User: The target is a ChuX/HutX family heme-like substrate-binding protein from the Burkholderia cepacia complex: MAALRRDFTTLRTERKLRHRDAAATLGVSEGEALAAFVGEHVVRLDARFVELYEAIPLLGTVMTLTRNEAAVHEKIGQFEKMSHDGQVGLALGSAIDLRIFYGKWASAFAVREASEQGGERKSLQFFDAQGTAITKLY

The starting nanobody is: QVQLVESGGGLVQAGGSLRLSCAASGSISDSNNLGWYRQAPGKQRELVAAIIGGIIPAYADSVKGRFTLSRDNAKNTVYLQMNSLKPEDTAVYYCNVLDSGLYWGQGTQVTVSS

This is the structural model for those sequences.
């Protein structure tokens, strides 16, 4: 972990790589790279994904991001009502509609980062068992 | 498992303030997602405030701007500062972790008179 933190920080600061690109350069998953900073600007959350998403409507307006190798979807809005049936979640609203399958989810992090505007940017980030990003909330 | 005990409720006039306390039996970890729920007579329990990962606050629309959640790690205590109270805020208030566990404490009664 200490070596990974150092190498990742060097890539981010000296080569200005984005988080995903720095992780790829080091041959680690995005989730693995993020986990190296737990206790600094990253908090690993308990893996209670249904319960976490029951609280998401209380965040107000967010940008929800879902991406894979072929597409990125970003939507700004509020989660209005969550409903759950076991490990399946349904978000229905005027801005955000999602069907969520928590069975593939493995980890969650709360992240604080410096914003380019000089403030602080917070996010929730969710990963599968391989450390591949599933979705993020900004 | 952290045990959580609520206190600080009472009778208050509309427009008044109360501060609820949630005392933990052990150290509260940042990985714990803590929330305040309330249950009014004849209604289902609802989440009104939470702090995710110790860093991301969340509030129900009905209390936003009036309620403030804070945490004192040195005292293993979470607080809910409730300002501009309304009769609609009358309920038993509970704190708990955001997990689907079946255990709930006794809660603390908040009664807001008109």
């Amino acid at each position: 972990m200490a070596a990974l933190r150092r190498d990742f920080t060097t890539l981010r600061t000296e080569r200005k790589l984005r988080h995903r690109d720095a992780a790829a350069t080091l041959g680690v998953s995005e989730g693995e790279a993020l986990a190296a900073f737990v206790g600094e600007h990253v908090v690993r959350l308990d893996a209670r994904f249904v319960e976490l998403y029951e609280a998401i409507p209380l965040l107000g307006t967010v940008m929800t991001l879902t991406r894979n190798e072929a597409a990125v979807h970003e939507k700004i809005g509020q989660f209005e009502k969550m409903s759950h049936d076991g490990q399946v979640g349904l978000a229905l609203g005027s801005a955000i509609d999602l069907r969520i399958f928590y069975g593939k989810w493995a980890s969650a992090f709360a992240v604080r980062e410096a914003s380019e505007q000089g403030g602080e940017r917070k996010s929730l980030q969710f990963f599968d068992a391989q450390g591949t990003a599933i979705t993020k909330l900004y | 498992q952290v045990q959580l005990v609520e206190s600080g409720g009472g009778l208050v006039q509309a427009g008044g303030s109360l501060r609820l306390s949630c005392a933990a039996s052990g150290s509260i970890s940042d990985s714990n997602n803590l929330g305040w729920y309330r249950q009014a007579p004849g209604k289902q329990r609802e989440l009104v405030a939470a702090i995710i990962g110790g860093i991301i606050p969340a509030y129900a629309d009905s209390v936003k701007g009036r309620f403030t959640l804070s945490r004192d790690n040195a005292k293993n205590t979470v607080y809910l500062q409730m300002n501009s109270l309304k009769p609609e805020d009358t309920a038993v208030y509970y704190c708990n972790v955001l997990d689907s566990g079946l255990y709930w404490g006794q809660g603390t009664q908040v009664t807001v008179s008109s």

How does it sit?

Advisor: Numbering each chain sequentially, the nanobody's CDR2 and framework L47 cover a hydrophobic target patch including L45, A55, L58 and L124. CDR1 hydrogen-bonds to target D46, and CDR3 meets target R48. All structures and binding changes here come from prediction, not measurement. Each candidate is compared with the template, the best design so far.

User: What about I52M, A58R, Y59F and S100K? Binder I52 packs against target L45 and L124, A58 against L58 and L59; Y59 bonds to L58's backbone, and S100 grazes E51.

Advisor: They are predicted to diminish binding sharply, leaving no reliable pose. Arginine may suit the leucine patch poorly, but no substitution can be singled out.

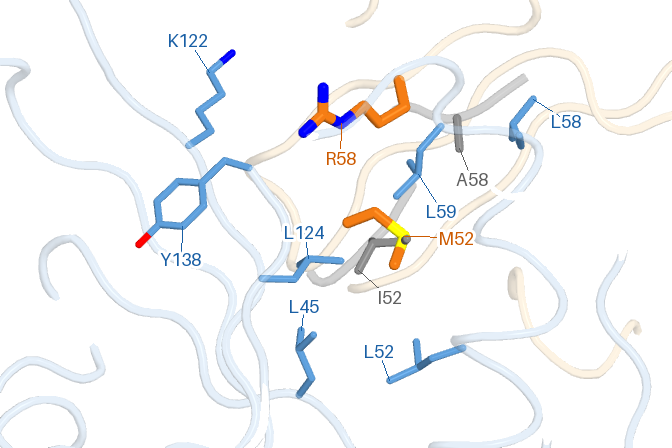
I52M and A58R near target L45, L58, L59 and L124, with old side chains gray, new ones orange and target residues blue. Throughout, dashed lines are the polar contacts of just the one model drawn; the text goes by what most predictions agree on, which may be fewer bonds.

User: And S31G with L98S? Binder S31 bonds to target D46 backbone to backbone, while L98 brushes R48, E51 and A55.

Advisor: The calculation disfavors the pair. The backbone bond survives, but position 98 loses target A55 and binder D30 leaves target V43. Smaller side chains may loosen the fit.

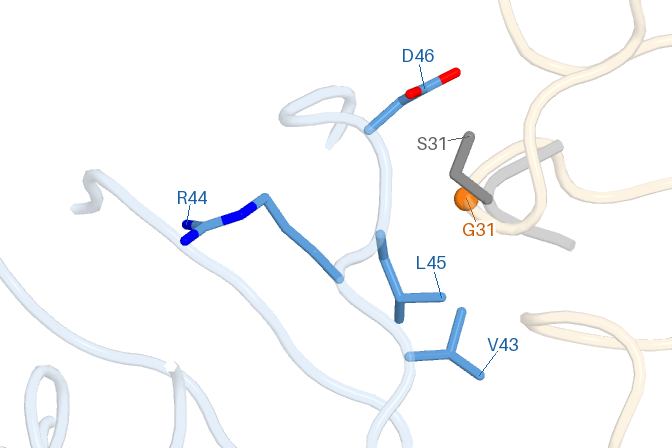
S31G beside target V43, R44, L45 and D46.

User: How do D30I and L98V fare? Binder D30 rests on target V43, and L98 has those same light contacts.

Advisor: They are computed to be very unfavorable. No dependable pose emerges to explain why.

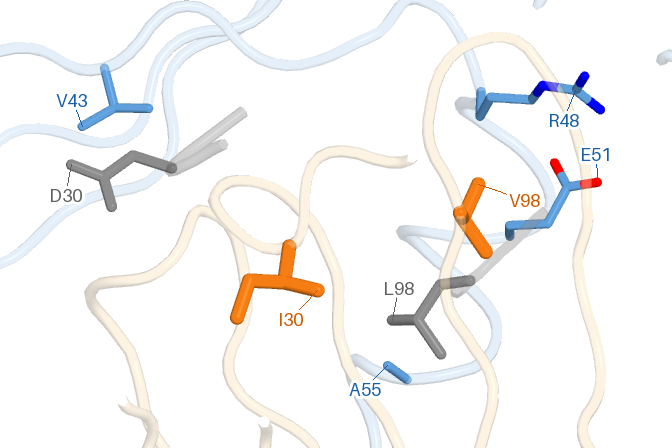
D30I and L98V with target V43, R48, E51 and A55.

User: What of I55L and P57T? Binder I55 packs against target A110 and R112 and bonds to K122 through its backbone; P57 grazes L59 and K122.

Advisor: Predicted binding is essentially unchanged, so the template stays. The leucine keeps the bond and adds packing on target V111 and K122, suggesting that another hydrophobic shape fits here.

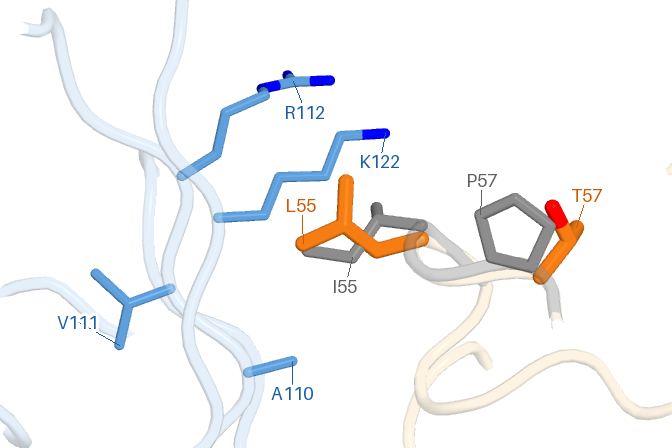
I55L and P57T beside target A110, V111, R112 and K122.

User: Take P57L, A58S, Y59Q and D99P. Binder residues 57 to 59 lie along target L58 and L59, and D99 leans on R48.

Advisor: This candidate is predicted to bind far more weakly, with no trustworthy pose. Proline could distort CDR3, though any of the four might contribute.

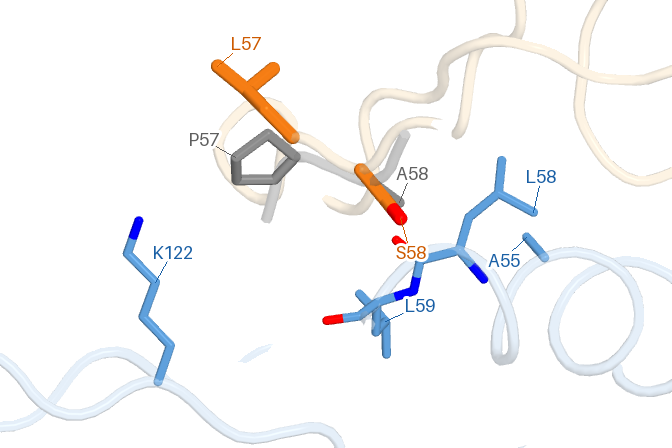
A58S and P57L, laid onto the earlier pose, near target A55, L58, L59 and K122.

User: What about D30R, S31R, Y59W and L98Y? The old residues meet target V43, D46, L58 and the R48 area, respectively.

Advisor: The calculation strongly disfavors them and cannot place the nanobody reliably. Four larger side chains may crowd the interface.

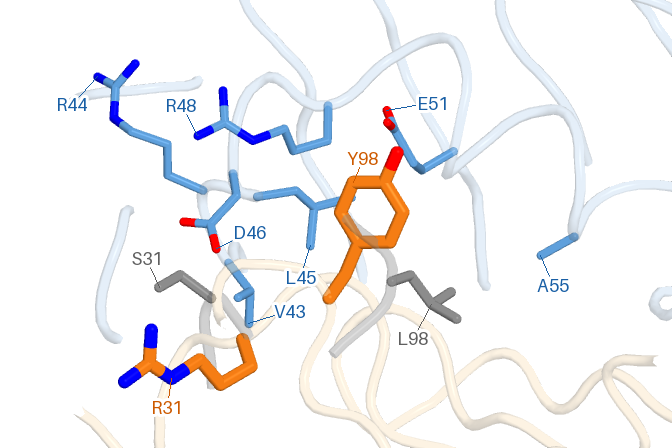
S31R and L98Y, laid onto the earlier pose, near target D46, R48 and E51.

User: And L98Y with D99E? Binder L98 skims target R48, E51 and A55, while D99 packs against R48.

Advisor: Together they are predicted to diminish binding. The tyrosine reaches target L52, but the glutamate approaches target D46, where like charges may repel. Binder D30 also loses target V43.

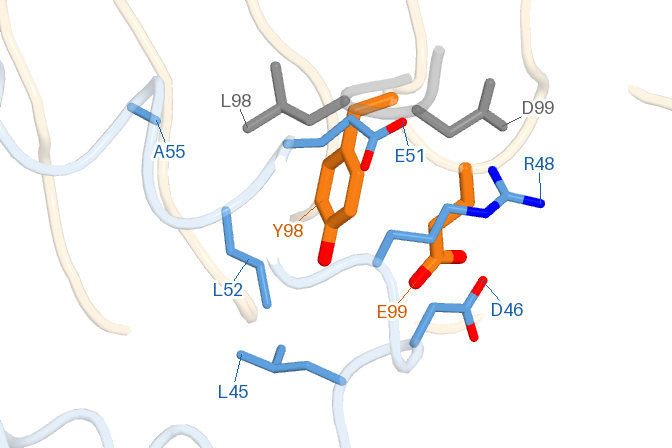
L98Y and D99E near target D46, R48, E51 and L52.

User: How about I55Q and S100Y? Binder I55 touches target A110, R112 and K122, and S100 just reaches E51.

Advisor: These are computed to be highly unfavorable, and the pose is uncertain. Polar glutamine may be a poor replacement for hydrophobic packing, or tyrosine too bulky.

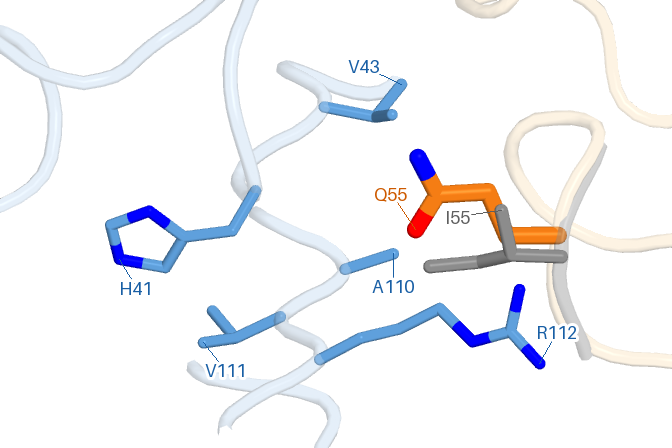
I55Q near target V43, A110, V111 and R112.

User: What about I55F and D99R? Binder I55 sits on target A110 and R112, and D99 on R48.

Advisor: This candidate is predicted to bind more tightly and becomes the template. The phenylalanine spans target V43, A110, V111, R112 and K122, keeping the backbone bond, and binder D61 gains a hydrogen bond to target Q78. The ring's broad packing plausibly helps, whereas the arginine lies near like-charged target R48, but neither substitution is tested alone.

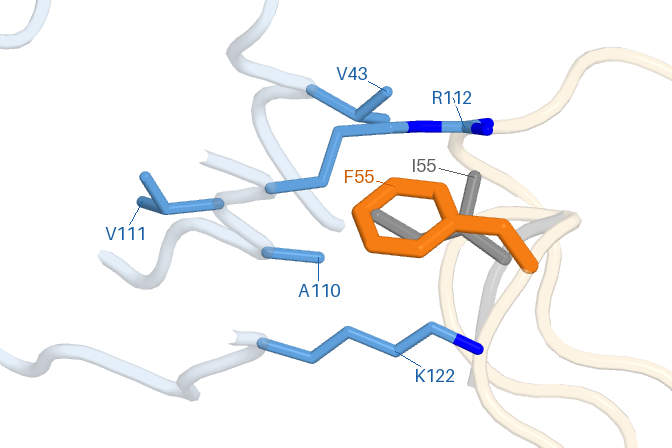
I55F among target V43, A110, V111, R112 and K122.

User: And S31W, N33W, I56A and S100K? Binder S31 bonds to target D46, N33 grazes L45 and L52, I56 packs against K122 and L124, and S100 now hydrogen-bonds to E51.

Advisor: They are predicted to diminish binding greatly. The pose shifts, position 31 loses steady contact, the alanine no longer reaches target L124, and binder F55 loses its backbone bond. Added CDR1 bulk and reduced CDR2 packing may both matter.

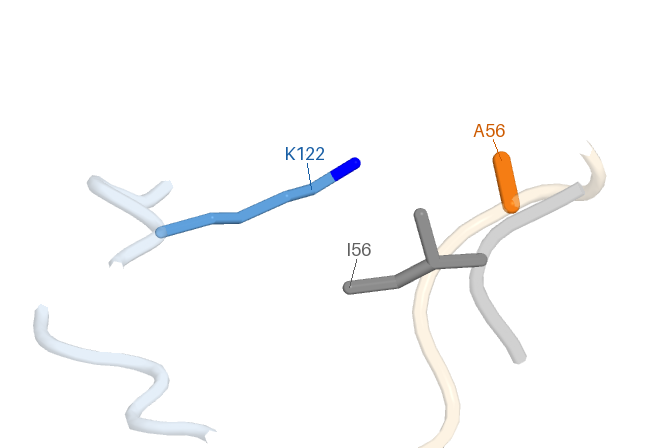
I56A near target K122, with the old binder laid onto the new pose.

User: What of N33T and L102V? Binder N33 lightly touches target L45 and L52; L102 has no consistent contact.

Advisor: The calculation favors the pair, and both carry forward. The threonine packs against target L52, the valine against E51, and binder L98 against R48 and E51. These compact, branched side chains may allow a closer fit, offsetting lost hydrogen bonds to target Q78 and E51.

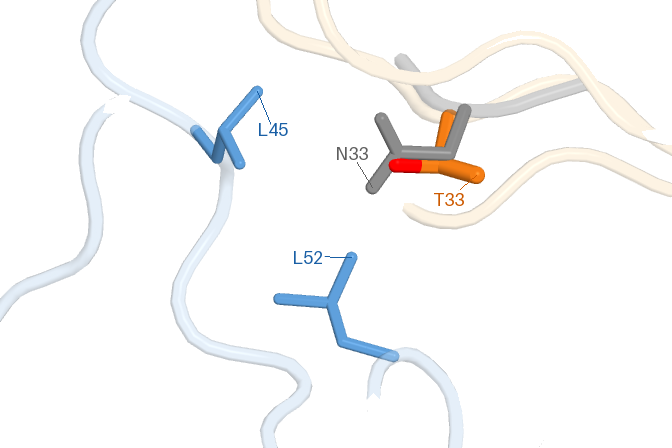
N33T beside target L45 and L52.

User: How do T33L and I52W fare? Binder T33 rests on target L52, and I52 on L45 and L124.

Advisor: This candidate is predicted to bind more weakly. The leucine keeps its contact, while the tryptophan trades target L45 for A55, I56 and L59. Binder Y59 loses its backbone bond to target L58, perhaps because the ring displaces CDR2.

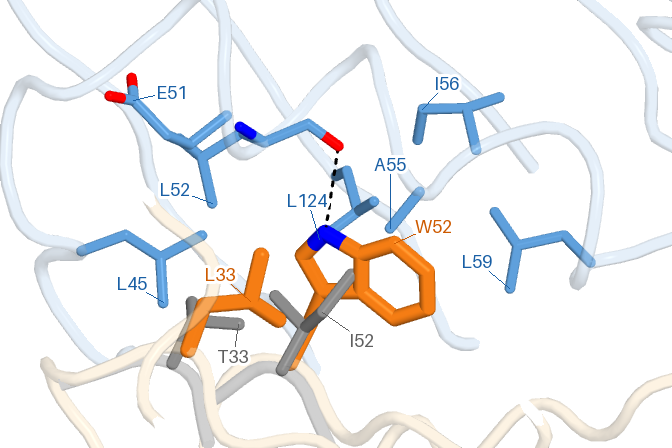
I52W and T33L among target L45, L52, A55, I56, L59 and L124.

User: Take L34V, P57I, A58G and S100G. Binder L34 makes no lasting contact, P57 skims target L59 and K122, A58 packs against L58, and S100's backbone now bonds to R48.

Advisor: Together they are predicted to boost binding, giving a new template. The backbone of binder G100 bonds to both target D46 and R48, and binder I56 gains target L59, though binder N32 loses its bond to D46. Glycine's flexibility may help CDR3 settle, but the four share the credit.

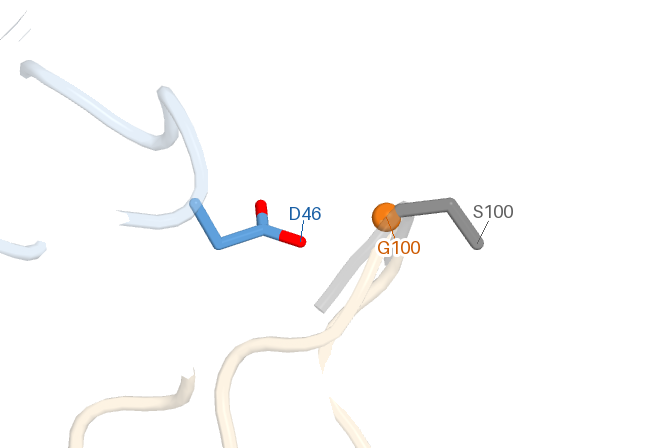
S100G beside target D46.

User: And D30Q with I56P? Binder D30 touches target V43; I56 packs against L59, K122 and L124.

Advisor: The pair is computed to be strongly unfavorable. The glutamine keeps target V43, but the proline has no steady contact, and binder F55 loses target A110, V111 and its bond to K122. Proline probably bends CDR2 out of position.

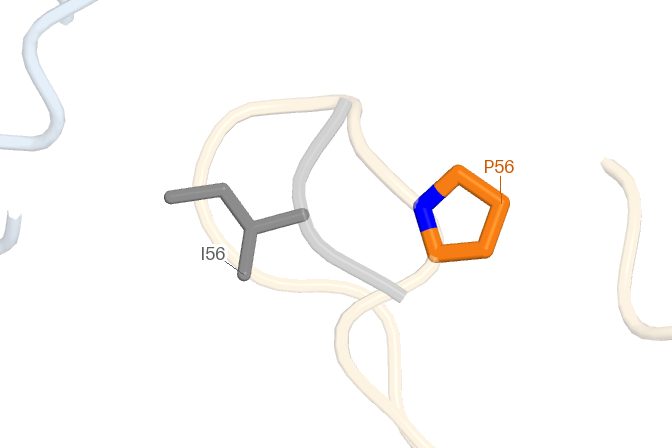
I56P, with the old binder laid onto the new pose and no target residue close enough to draw.

User: What about I56W and L98H? Binder I56 covers target L59, K122 and L124, and L98 lies against R48 and E51.

Advisor: The calculation is about neutral, and neither is kept. The histidine preserves both contacts, and the tryptophan adds target S123 and Y138. That gain may be canceled as binder F55 loses its backbone bond and T33 its packing.

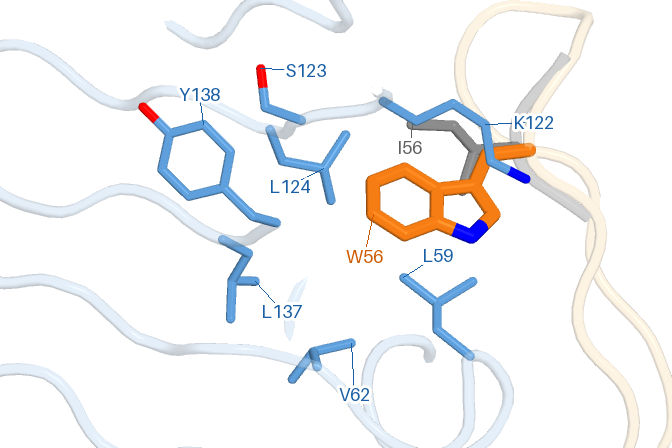
I56W among target L59, K122, S123, L124 and Y138.

User: And I57E with G100T? Binder I57 grazes target L59, while G100 bonds to D46 and R48.

Advisor: The calculation disfavors them. The glutamate still brushes target L59, but the threonine bonds only to R48, although binder N32 regains target D46. A side chain at 100 may restrict the backbone, and charge beside a leucine may also cost something.

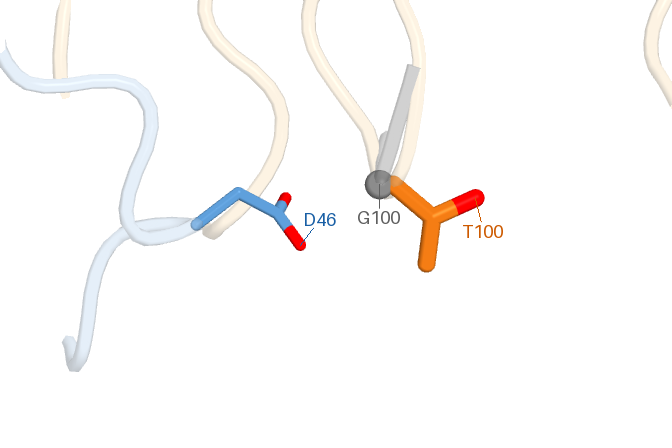
G100T beside target D46.

User: Which design comes out best?

Advisor: The one carrying N33T, L34V, I55F, P57I, A58G, D99R, S100G and L102V, predicted to bind far more tightly than the start, with a confidently modelled interface: QVQLVESGGGLVQAGGSLRLSCAASGSISDSNTVGWYRQAPGKQRELVAAIIGGFIIGYADSVKGRFTLSRDNAKNTVYLQMNSLKPEDTAVYYCNVLRGGVYWGQGTQVTVSS

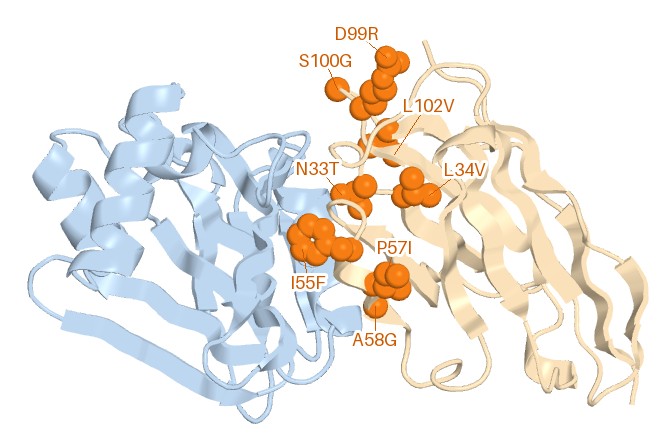
The final complex, target pale blue and binder pale orange, with side chains that differ from the start as orange spheres.

User: What does this target want from a binder?

Advisor: Since substitutions come in groups, individual preferences are inferences. The predictions favor a hydrophobic core: binder L47 on target A55 and L58, I52 on L45 and L124, F55 across A110 to R112, and a substantial nonpolar residue at 56 against L59, K122 and L124.

Around that core, they favor compact threonine at binder 33 against target L52, valine at 102 against E51, and glycine at 100. Backbone hydrogen bonds join binder 31 to target D46, 55 to K122, 59 to L58, and 100 to D46 and R48.

They disfavor candidates with bulky residues at binder 31, 52 or 100, glutamine at 55, alanine or proline at 56, or glutamate at 99 near target D46. Extra packing seems to offer little when it costs one of those backbone bonds.